# Editing a helical minibinder against an ArsR family regulator

The target was a putative ArsR family transcriptional regulator from the Terrabacteria group.

Target sequence: MGDRKFYGGSRLTNAGAADTSGALSVEDVRRARAALEGLDVTSWSGRFELLSDANRLRLLLCLHHAPGICVTDLSVALGMSGTAVSHALRLLRSQGWVSATRDGRSMRYQLADDTVHQLLHSIGATHFHDETPTPGHTHS

Its site had a helical part (Val71, Thr72, Gly82, Thr83, Ser86, His87, Leu89, Arg90 and Arg93) and a strand part (Ala100, Arg102, Met107 and Tyr109), with Arg105 on a loop. The binder was a 91-residue helical minibinder that initially had no reliable placement on the target.

Starting binder sequence: MSDKEILEKLKEDLEFFKDLREDLKNTDDEEEIYLLLSDVYNMMKESNPEFYEKVQKIKDLKELKKYLDETIKEEIEILEERIKEYEERLQ

This is the structural model for those sequences.
């Protein structure tokens, strides 16, 4: 009876013991699993998928540096039609990454997600790379 | 742009306007209606540049919602006719 269920099914429901079977280092597996539990990989994968479109990324960078910009000015800055900007903004708003604020009859757009804002700061800021200073240049 | 590429863009725009119309039908919130107004304006400003002027004259929110619905309906009809023309050309 239990032989037919030969451990593939595990007669015990102790997933911890079955999960480490065949490991070369139980401690390495434990550390790797802890890293996966500390990060919502599915959510991050979705963010990266949305960020992978070059025009969407360019649009988001514009919002990072010019919050409150309108579609007309976004169109000029990006070299995109108002139609293309509107499609992108509607998608980004539906994901909660961008919000719109009314100014009379026009709308102004800004980043609305702190995680996205931090990612864009990391790639859009010009102040980062202090660890590679220019040696020998004492004037500034 | 090839006729096939134009046809695909027209279908994309048709779906976009259909989604806007559904969202408009499902809201009476002033801020949402103005957001939908902005989306319609940005889609249409090249093809109907007088749209913004006409909208400025509408002060009542119910009238604005009705005008937006009528405007979106007309654009859907135009897009459907153009799609039919391009599909016939590609046969």
């Amino acid at each position: 009876m239990g032989d037919r269920k030969f451990y593939g099914g595990s007669r015990l429901t102790n997933a911890g013991a079955a999960d480490t079977s065949g490991a070369l280092s139980v401690e390495d597996v434990r550390r790797a699993r802890a890293a996966l539990e500390g990060l919502d990989v599915t959510s991050w994968s979705g963010r990266f998928e949305l960020l992978s479109d070059a025009n969407r990324l360019r649009l988001l960078l514009c919002l990072h540096h010019a919050p409150g910009i309108c579609v007309t000015d976004l169109s000029v800055a990006l070299g995109m039609s108002g139609t293309a900007v509107s499609h992108a903004l509607r998608l980004l708003r539906s994901q909660g990454w961008v919000s719109a604020t009314r100014d009379g009859r026009s709308m102004r757009y800004q980043l609305a997600d702190d995680t996205v804002h931090q990612l864009l700061h990391s790639i859009g800021a010009t102040h980062f790379h202090d660890e590679t200073p220019t040696p020998g240049h004492t004037h500034s | 742009m090839s006729d096939k590429e134009i046809l695909e863009k027209l279908k994309e725009d048709l779906e976009f306007f259909k989604d806007l119309r559904e969202d408009l039908k499902n809201t009476d919130d002033e801020e949402e209606i103005y957001l939908l107004l902005s989306d319609v304006y940005n889609m249409m400003k090249e093809s109907n540049p007088e749209f913004y002027e006409k909208v400025q004259k509408i002060k009542d929110l119910k009238e604005l919602k009705k005008y937006l619905d009528e405007t979106i309906k007309e654009e859907i009809e135009i897009l459907e006719e153009r799609i039919k023309e391009y599909e016939e050309r590609l046969q």

All structures and changes in binding described here were computed, not measured. In each round a script edited the best design so far, called the parent sequence.

## Round 1: Tyr34Asn/Leu35Lys

Predicted engagement of the target by the Tyr34Asn/Leu35Lys variant waned. Both edits put more polar side chains on binder helix 2. Neither design could be placed reliably, so contacts could not explain the decline, and the starting sequence stayed.

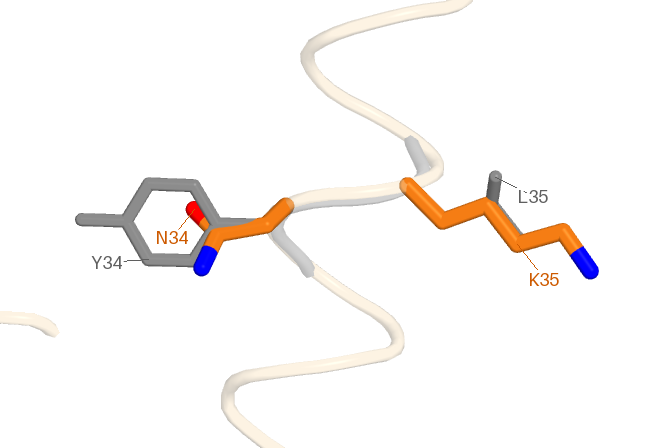
Leu35Lys and Tyr34Asn, with the old binder laid onto the new pose; old side chains are gray, new ones orange and target residues blue, though none is close enough to draw here. Throughout, dashed lines are the polar contacts of just the one model drawn; a bond that most other predictions lack is treated as absent in the text.

## Round 2: Leu20Asp/Leu35Gln/Met43Gln

Modeled next was Leu20Asp/Leu35Gln/Met43Gln, which appeared to impair binding. Hydrophobic side chains on binder helices 1 and 2 became charged or polar. There was again no dependable pose to interpret, and the edits were dropped.

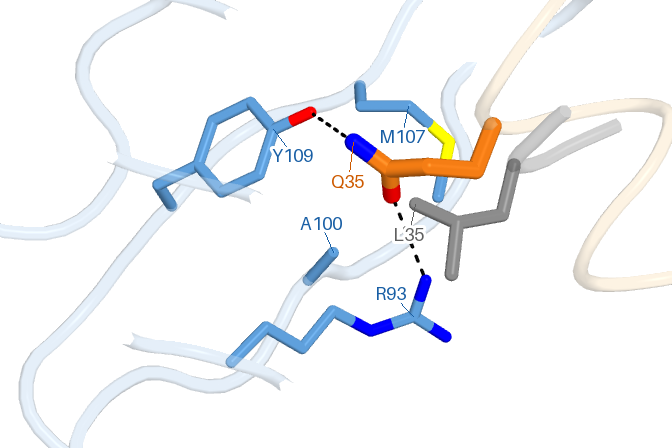
Leu35Gln with target Arg93, Ala100, Met107 and Tyr109.

## Round 3: Leu35Met/Asp39Glu/Ile58Val

Once Leu35Met/Asp39Glu/Ile58Val was made, the binder was expected to grip more loosely than the parent sequence. These conservative edits, in helix 2 and a loop, left the placement uncertain and the loss unexplained. None was kept.

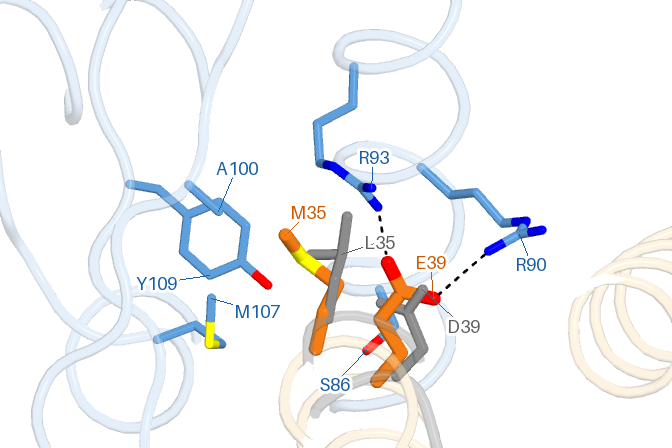
Leu35Met and Asp39Glu with target Ser86, Arg90, Arg93, Met107 and Tyr109.

## Round 4: Met43Ser

Met43Ser was predicted to be favorable for binding and was carried forward. A well-defined complex emerged, with Ser43 on binder helix 2 resting against target Thr83. The likely reading was steric: a short side chain let the helix approach where methionine had been too long.

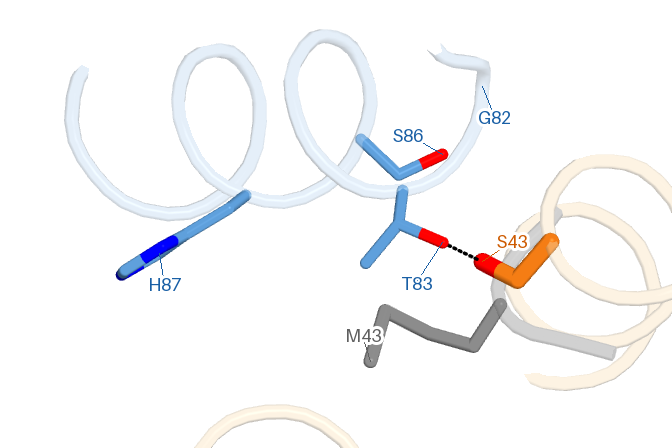
Met43Ser with target Gly82, Thr83, Ser86 and His87.

## Round 5: Asp13Ile/Leu20Ile/Tyr34Lys/Lys59Asp

The Asp13Ile/Leu20Ile/Tyr34Lys/Lys59Asp change badly hurt predicted binding and was discarded. In the parent sequence, Asp13 grazed target Thr83, Leu20 lay against target Arg90, Tyr34 met target Arg102 and Arg105, and Lys59 sat near the like charge of that same Arg105. The variant had no reliable pose. A lysine facing those arginines might have been repelled, but no edit was isolated.

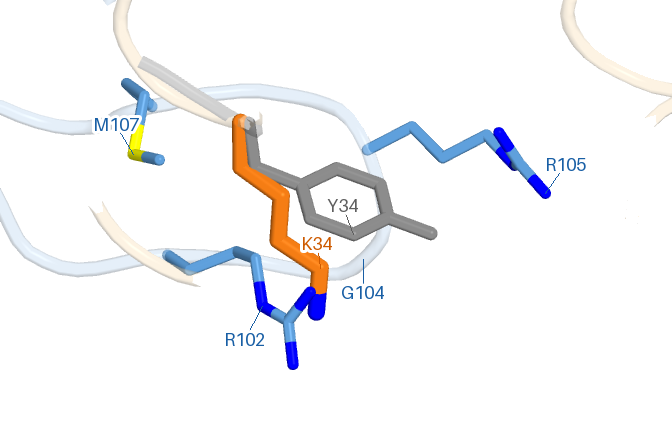
Tyr34Lys, with the variant laid onto the earlier design's pose, beside target Arg102, Arg105 and Met107.

## Round 6: Ser38Asp/Asn42Ala

Computed engagement by the Ser38Asp/Asn42Ala variant intensified, and it became the parent sequence. On binder helix 2, Asp38 kept the serine's contact with target Met107 and added a hydrogen bond to target Tyr109, a natural pairing of carboxylate and phenol. Ala42 still touched target Val71 and now also met Gly82, where the lack of a side chain could let a methyl group nestle close. Together these gains apparently outweighed a lost hydrogen bond from binder Lys45 to target Thr72.

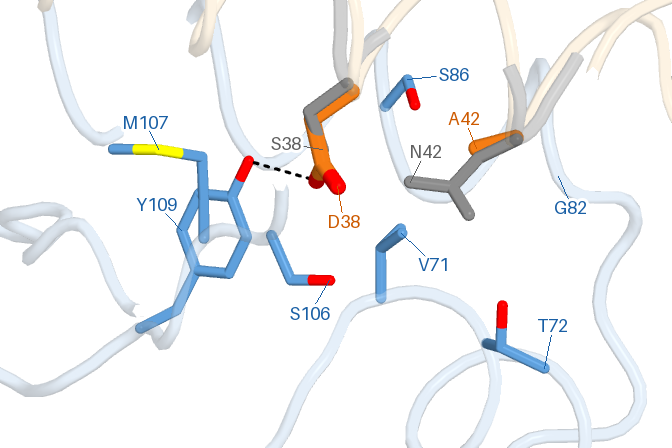
Asn42Ala and Ser38Asp with target Val71, Gly82, Met107 and Tyr109.

## Round 7: Tyr34His/Leu35Phe/Gln56Tyr

When modeled, Tyr34His/Leu35Phe/Gln56Tyr appeared to impair binding severely and was dropped. Binder Tyr34 had lain against target Arg102 and Arg105, and binder Leu35 against target Arg93, Met107 and Tyr109, while Gln56 on binder helix 3 only brushed target Arg105. The pose became uncertain, perhaps because neighboring supports were reshaped at once.

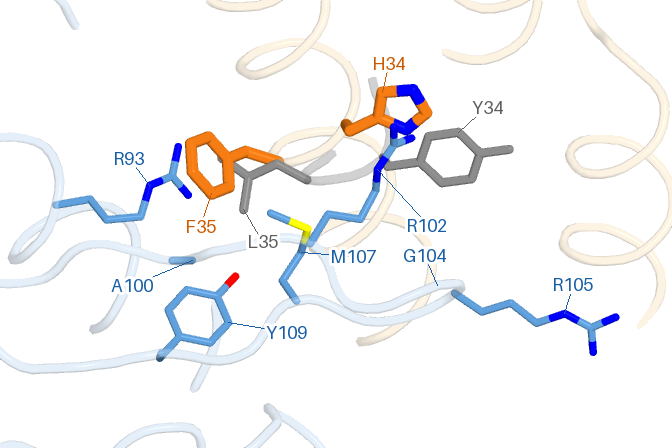
Leu35Phe and Tyr34His with target Arg93, Arg102, Arg105, Met107 and Tyr109.

## Round 8: Tyr34Leu/Leu35Lys/Asp39Arg/Tyr41Asp

With Tyr34Leu/Leu35Lys/Asp39Arg/Tyr41Asp made, the binder was expected to grip far more loosely, so the parent sequence stood. Binder Asp39 had touched target Ser86 and formed a salt bridge with Arg90, whereas binder Tyr41 had scarcely reached target Thr72. No trustworthy pose remained. New positive charges facing target Arg90 and Arg93 were plausible causes, as was losing the ring at binder position 34.

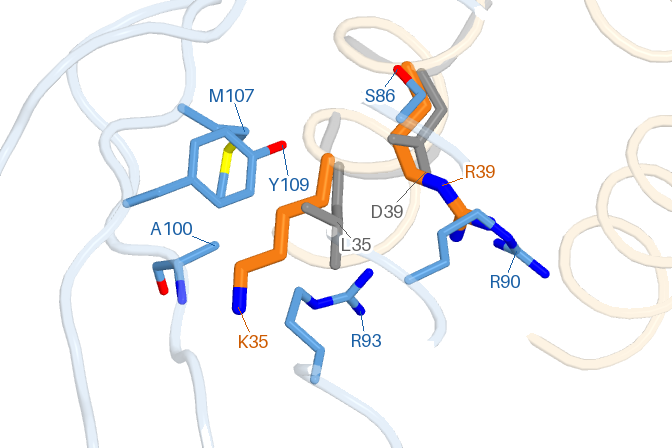
Asp39Arg and Leu35Lys, with the variant laid onto the earlier design's pose, beside target Ser86, Arg90, Arg93 and Tyr109.

## Round 9: Lys9Glu/Asp13Thr/Tyr34Ser/Asp38Glu

The Lys9Glu/Asp13Thr/Tyr34Ser/Asp38Glu change greatly hurt computed binding and was rejected. Binder Lys9 and Asp13 had only skimmed target Ser81 and Thr83. The loss of a defined pose therefore more probably arose on binder helix 2, from removing the Tyr34 ring or lengthening the acid bonded to target Tyr109.

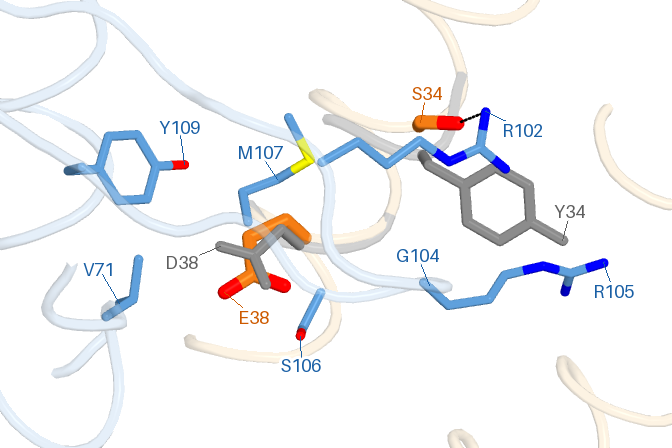
Asp38Glu and Tyr34Ser with target Arg102, Arg105, Met107 and Tyr109.

## Round 10: Leu35Phe

Predicted engagement by the Leu35Phe variant waned, and leucine stayed. The phenylalanine still met target Arg93 and Met107 and reached Ala100, but lost Tyr109. In these surroundings the rigid ring seemed to fit the patch less well than leucine.

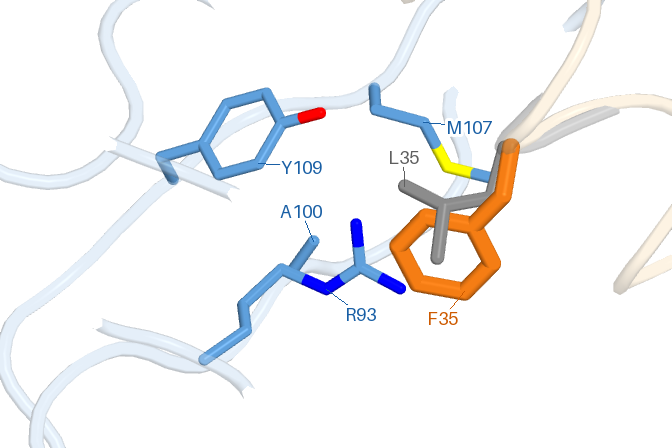
Leu35Phe with target Arg93, Ala100, Met107 and Tyr109.

## Round 11: Phe16Met/Leu35Met/Asp39Thr/Ala42Leu

The edits modeled here were Phe16Met/Leu35Met/Asp39Thr/Ala42Leu, and they appeared to impair binding sharply. Phe16 on binder helix 1 had spanned target Thr83, Ser86, His87 and Arg90. The variant gave up that ring and the Asp39 salt bridge, and added bulk where binder Ala42 had approached target Gly82. Any of these could have cost it a reliable pose, and it was set aside.

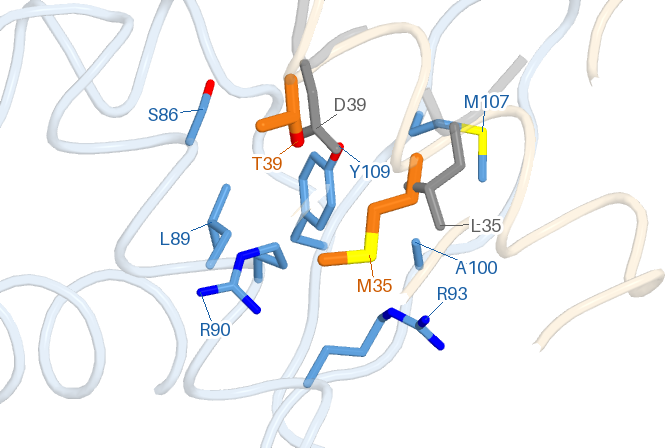
Leu35Met and Asp39Thr with target Ser86, Arg90, Arg93, Met107 and Tyr109.

## Round 12: Phe16Val

Once Phe16Val was made, the binder was predicted to hold the target more loosely than the parent sequence. Valine kept contact with target Thr83 and His87 but fell short of Ser86 and Arg90. That lost coverage probably explained the decline, and phenylalanine stayed.

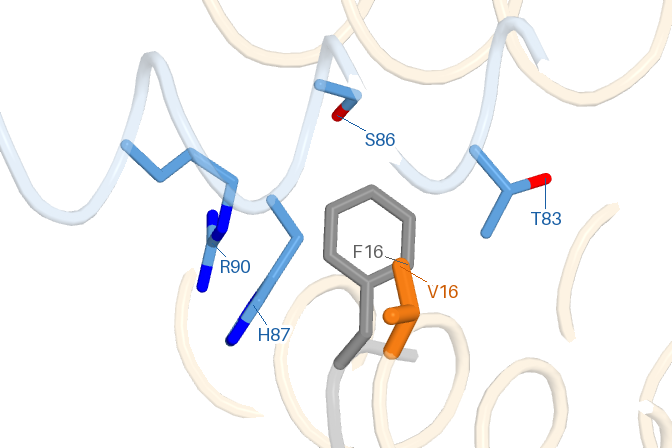
Phe16Val with target Thr83, Ser86, His87 and Arg90.

## Round 13: Gln56Tyr

Gln56Tyr was about neutral for predicted binding. Tyrosine, like glutamine, only grazed target Arg105, so the ring seemed to add little here. The parent sequence was retained.

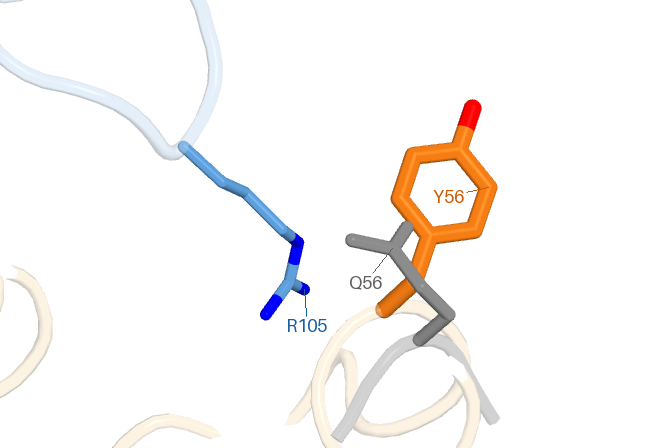
Gln56Tyr with target Arg105.

## Round 14: Leu20Met/Glu30Phe/Asp39Gly/Ser43Phe

The Leu20Met/Glu30Phe/Asp39Gly/Ser43Phe change hurt modeled binding heavily and was not kept. Salt bridges from binder Glu30 to target Arg102 and from binder Asp39 to target Arg90 disappeared, and neither Met20 nor Phe30 found a steady partner. Binder Phe43 still touched target Thr83, but the pose shifted, possibly to accommodate its bulk. New contacts, including hydrogen bonds from binder Asp13 and Asp19 to target Thr83 and His87, evidently did not compensate.

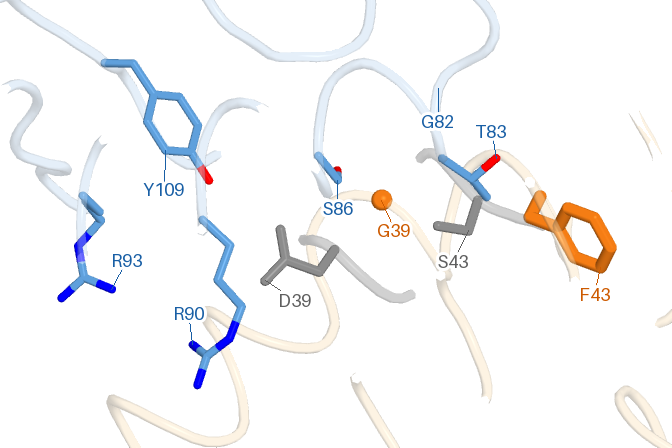
Asp39Gly and Ser43Phe with target Gly82, Thr83, Ser86 and Arg90.

## Round 15: Tyr34His

Computed engagement by the Tyr34His variant waned steeply, and tyrosine stayed. This edit alone left the binder without a dependable placement, suggesting that this parent sequence relied on the larger ring lying against target Arg102 and Arg105.

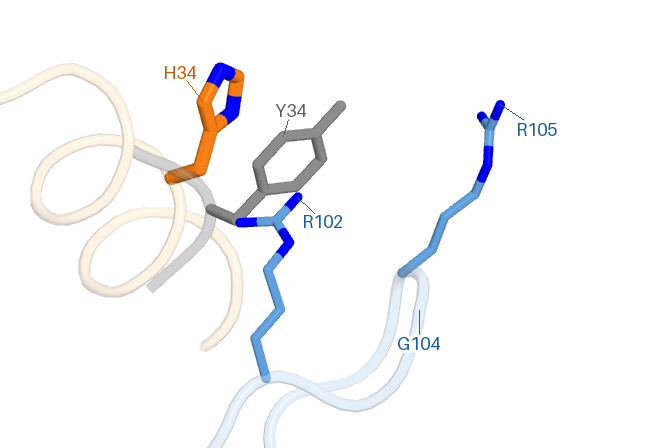
Tyr34His with target Arg102, Gly104 and Arg105.

## Round 16: Tyr34His/Leu35Phe/Asp39Tyr

Modeled together, Tyr34His/Leu35Phe/Asp39Tyr appeared to enhance binding, and all were carried forward. Binder His34 gave up target Arg105 but hydrogen-bonded to Arg102. Binder Phe35 reached target Ala100 while keeping Arg93, Met107 and, this time, Tyr109. Binder Tyr39 still lay against target Ser86 and Arg90, trading the salt bridge for a backbone hydrogen bond to Ser86. Elsewhere, binder Glu32 paired with target Arg93, and binder Asp13 and Tyr41 settled against target Thr83 and Thr72, although binder Leu20 loosened from target Arg90.

Tyr34His and Leu35Phe had each been unfavorable alone. Tyr39 perhaps reseated the helix in a way that suited both, but it was never tried by itself, so the gain belonged to the combination.

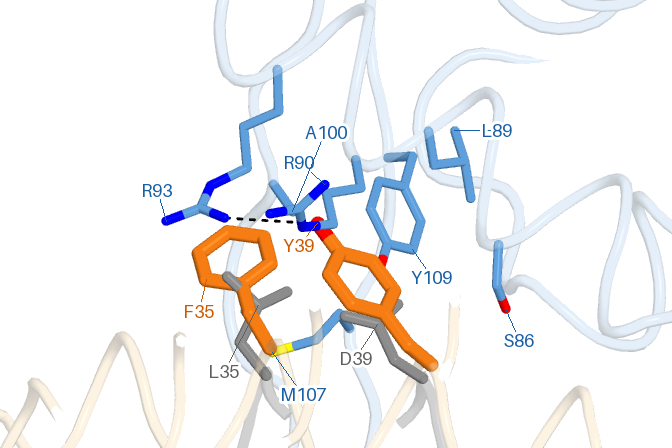
Asp39Tyr and Leu35Phe with target Ser86, Arg90, Arg93, Ala100, Met107 and Tyr109.

## Round 17: Phe35Leu/Ser43Met

After Phe35Leu/Ser43Met, the binder was expected to grip far more loosely than the parent sequence, which stayed. Binder Phe35 had covered the patch around target Met107, and binder Ser43 had by now formed a hydrogen bond to target Thr83. Restoring both starting residues left no reliable pose. This fitted the idea that methionine crowded position 43, though the leucine could have contributed.

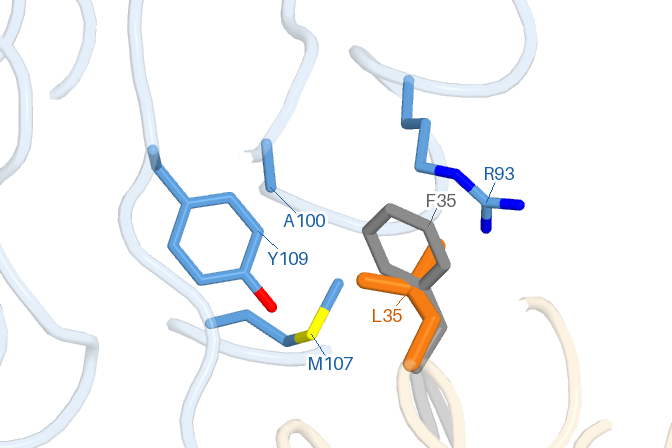
Phe35Leu, with the variant laid onto the earlier design's pose, beside target Arg93, Ala100, Met107 and Tyr109.

## Round 18: Phe16Val/Leu20Tyr/Tyr41Asp/Gln56Tyr

Phe16Val/Leu20Tyr/Tyr41Asp/Gln56Tyr was favorable for predicted binding and was adopted. Binder Val16 again reached only target Thr83 and His87. However, where Leu20 had merely brushed target Arg90, Tyr20 lay against target His87 and Arg90 and hydrogen-bonded to Ser86 and the His87 backbone. It plausibly filled space vacated by binder Phe16, which would explain why valine was now tolerated.

Binder Asp41 lost the tyrosine's contact with target Thr72, while Tyr56 settled against target Arg105 as binder Val55 and Ile58 released it. Binder Asp19 and Ser43 gained hydrogen bonds to target His87 and Ser86, respectively. Individual contributions could not be separated.

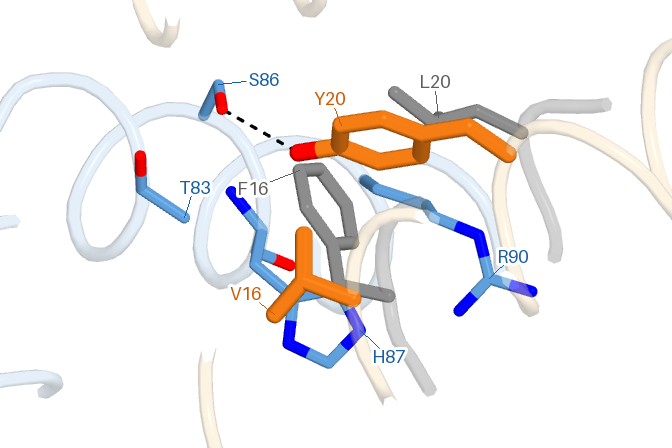
Phe16Val and Leu20Tyr with target Thr83, Ser86, His87 and Arg90.

## The final design

The round 18 variant was the best overall, with a confidently modeled interface and far better predicted binding than the start. It carried Phe16Val/Leu20Tyr/Tyr34His/Leu35Phe/Ser38Asp/Asp39Tyr/Tyr41Asp/Asn42Ala/Met43Ser/Gln56Tyr.

Final binder sequence: MSDKEILEKLKEDLEVFKDYREDLKNTDDEEEIHFLLDYVDASMKESNPEFYEKVYKIKDLKELKKYLDETIKEEIEILEERIKEYEERLQ

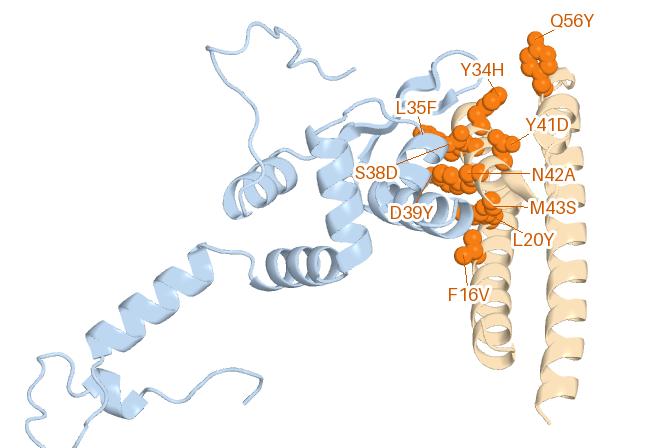
The whole final complex, with the target pale blue, the binder pale orange and side chains that differ from the start as orange spheres.

## What this target wants from a binder

The predictions favored an interface centered on binder helix 2. It carried a hydrophobic residue at 35 against target Met107 and Tyr109, aspartate at 38 bonded to that tyrosine, and small residues at 42 and 43 facing target Gly82 and Thr83. Serine at 43 was the only gain traced to a single edit. Position 34 favored a ring against target Arg102, with histidine succeeding only alongside binder Phe35 and Tyr39.

On binder helix 1, the predictions favored an aromatic ring over target His87 and Arg90, supplied from position 16 or 20. On helix 3, binder Tyr52 and Tyr56 met target Arg105. Acids complemented the target's arginines: binder Asp19 and Asp23 paired with Arg90, Glu32 with Arg93, and Glu53 with Arg105.

The models argued against bulk at binder positions 42 and 43, polar residues at 35, and positive charges facing the arginines, although that evidence came mostly from combined edits. They also showed that a side chain disfavored alone could belong to a better design once its neighbors changed.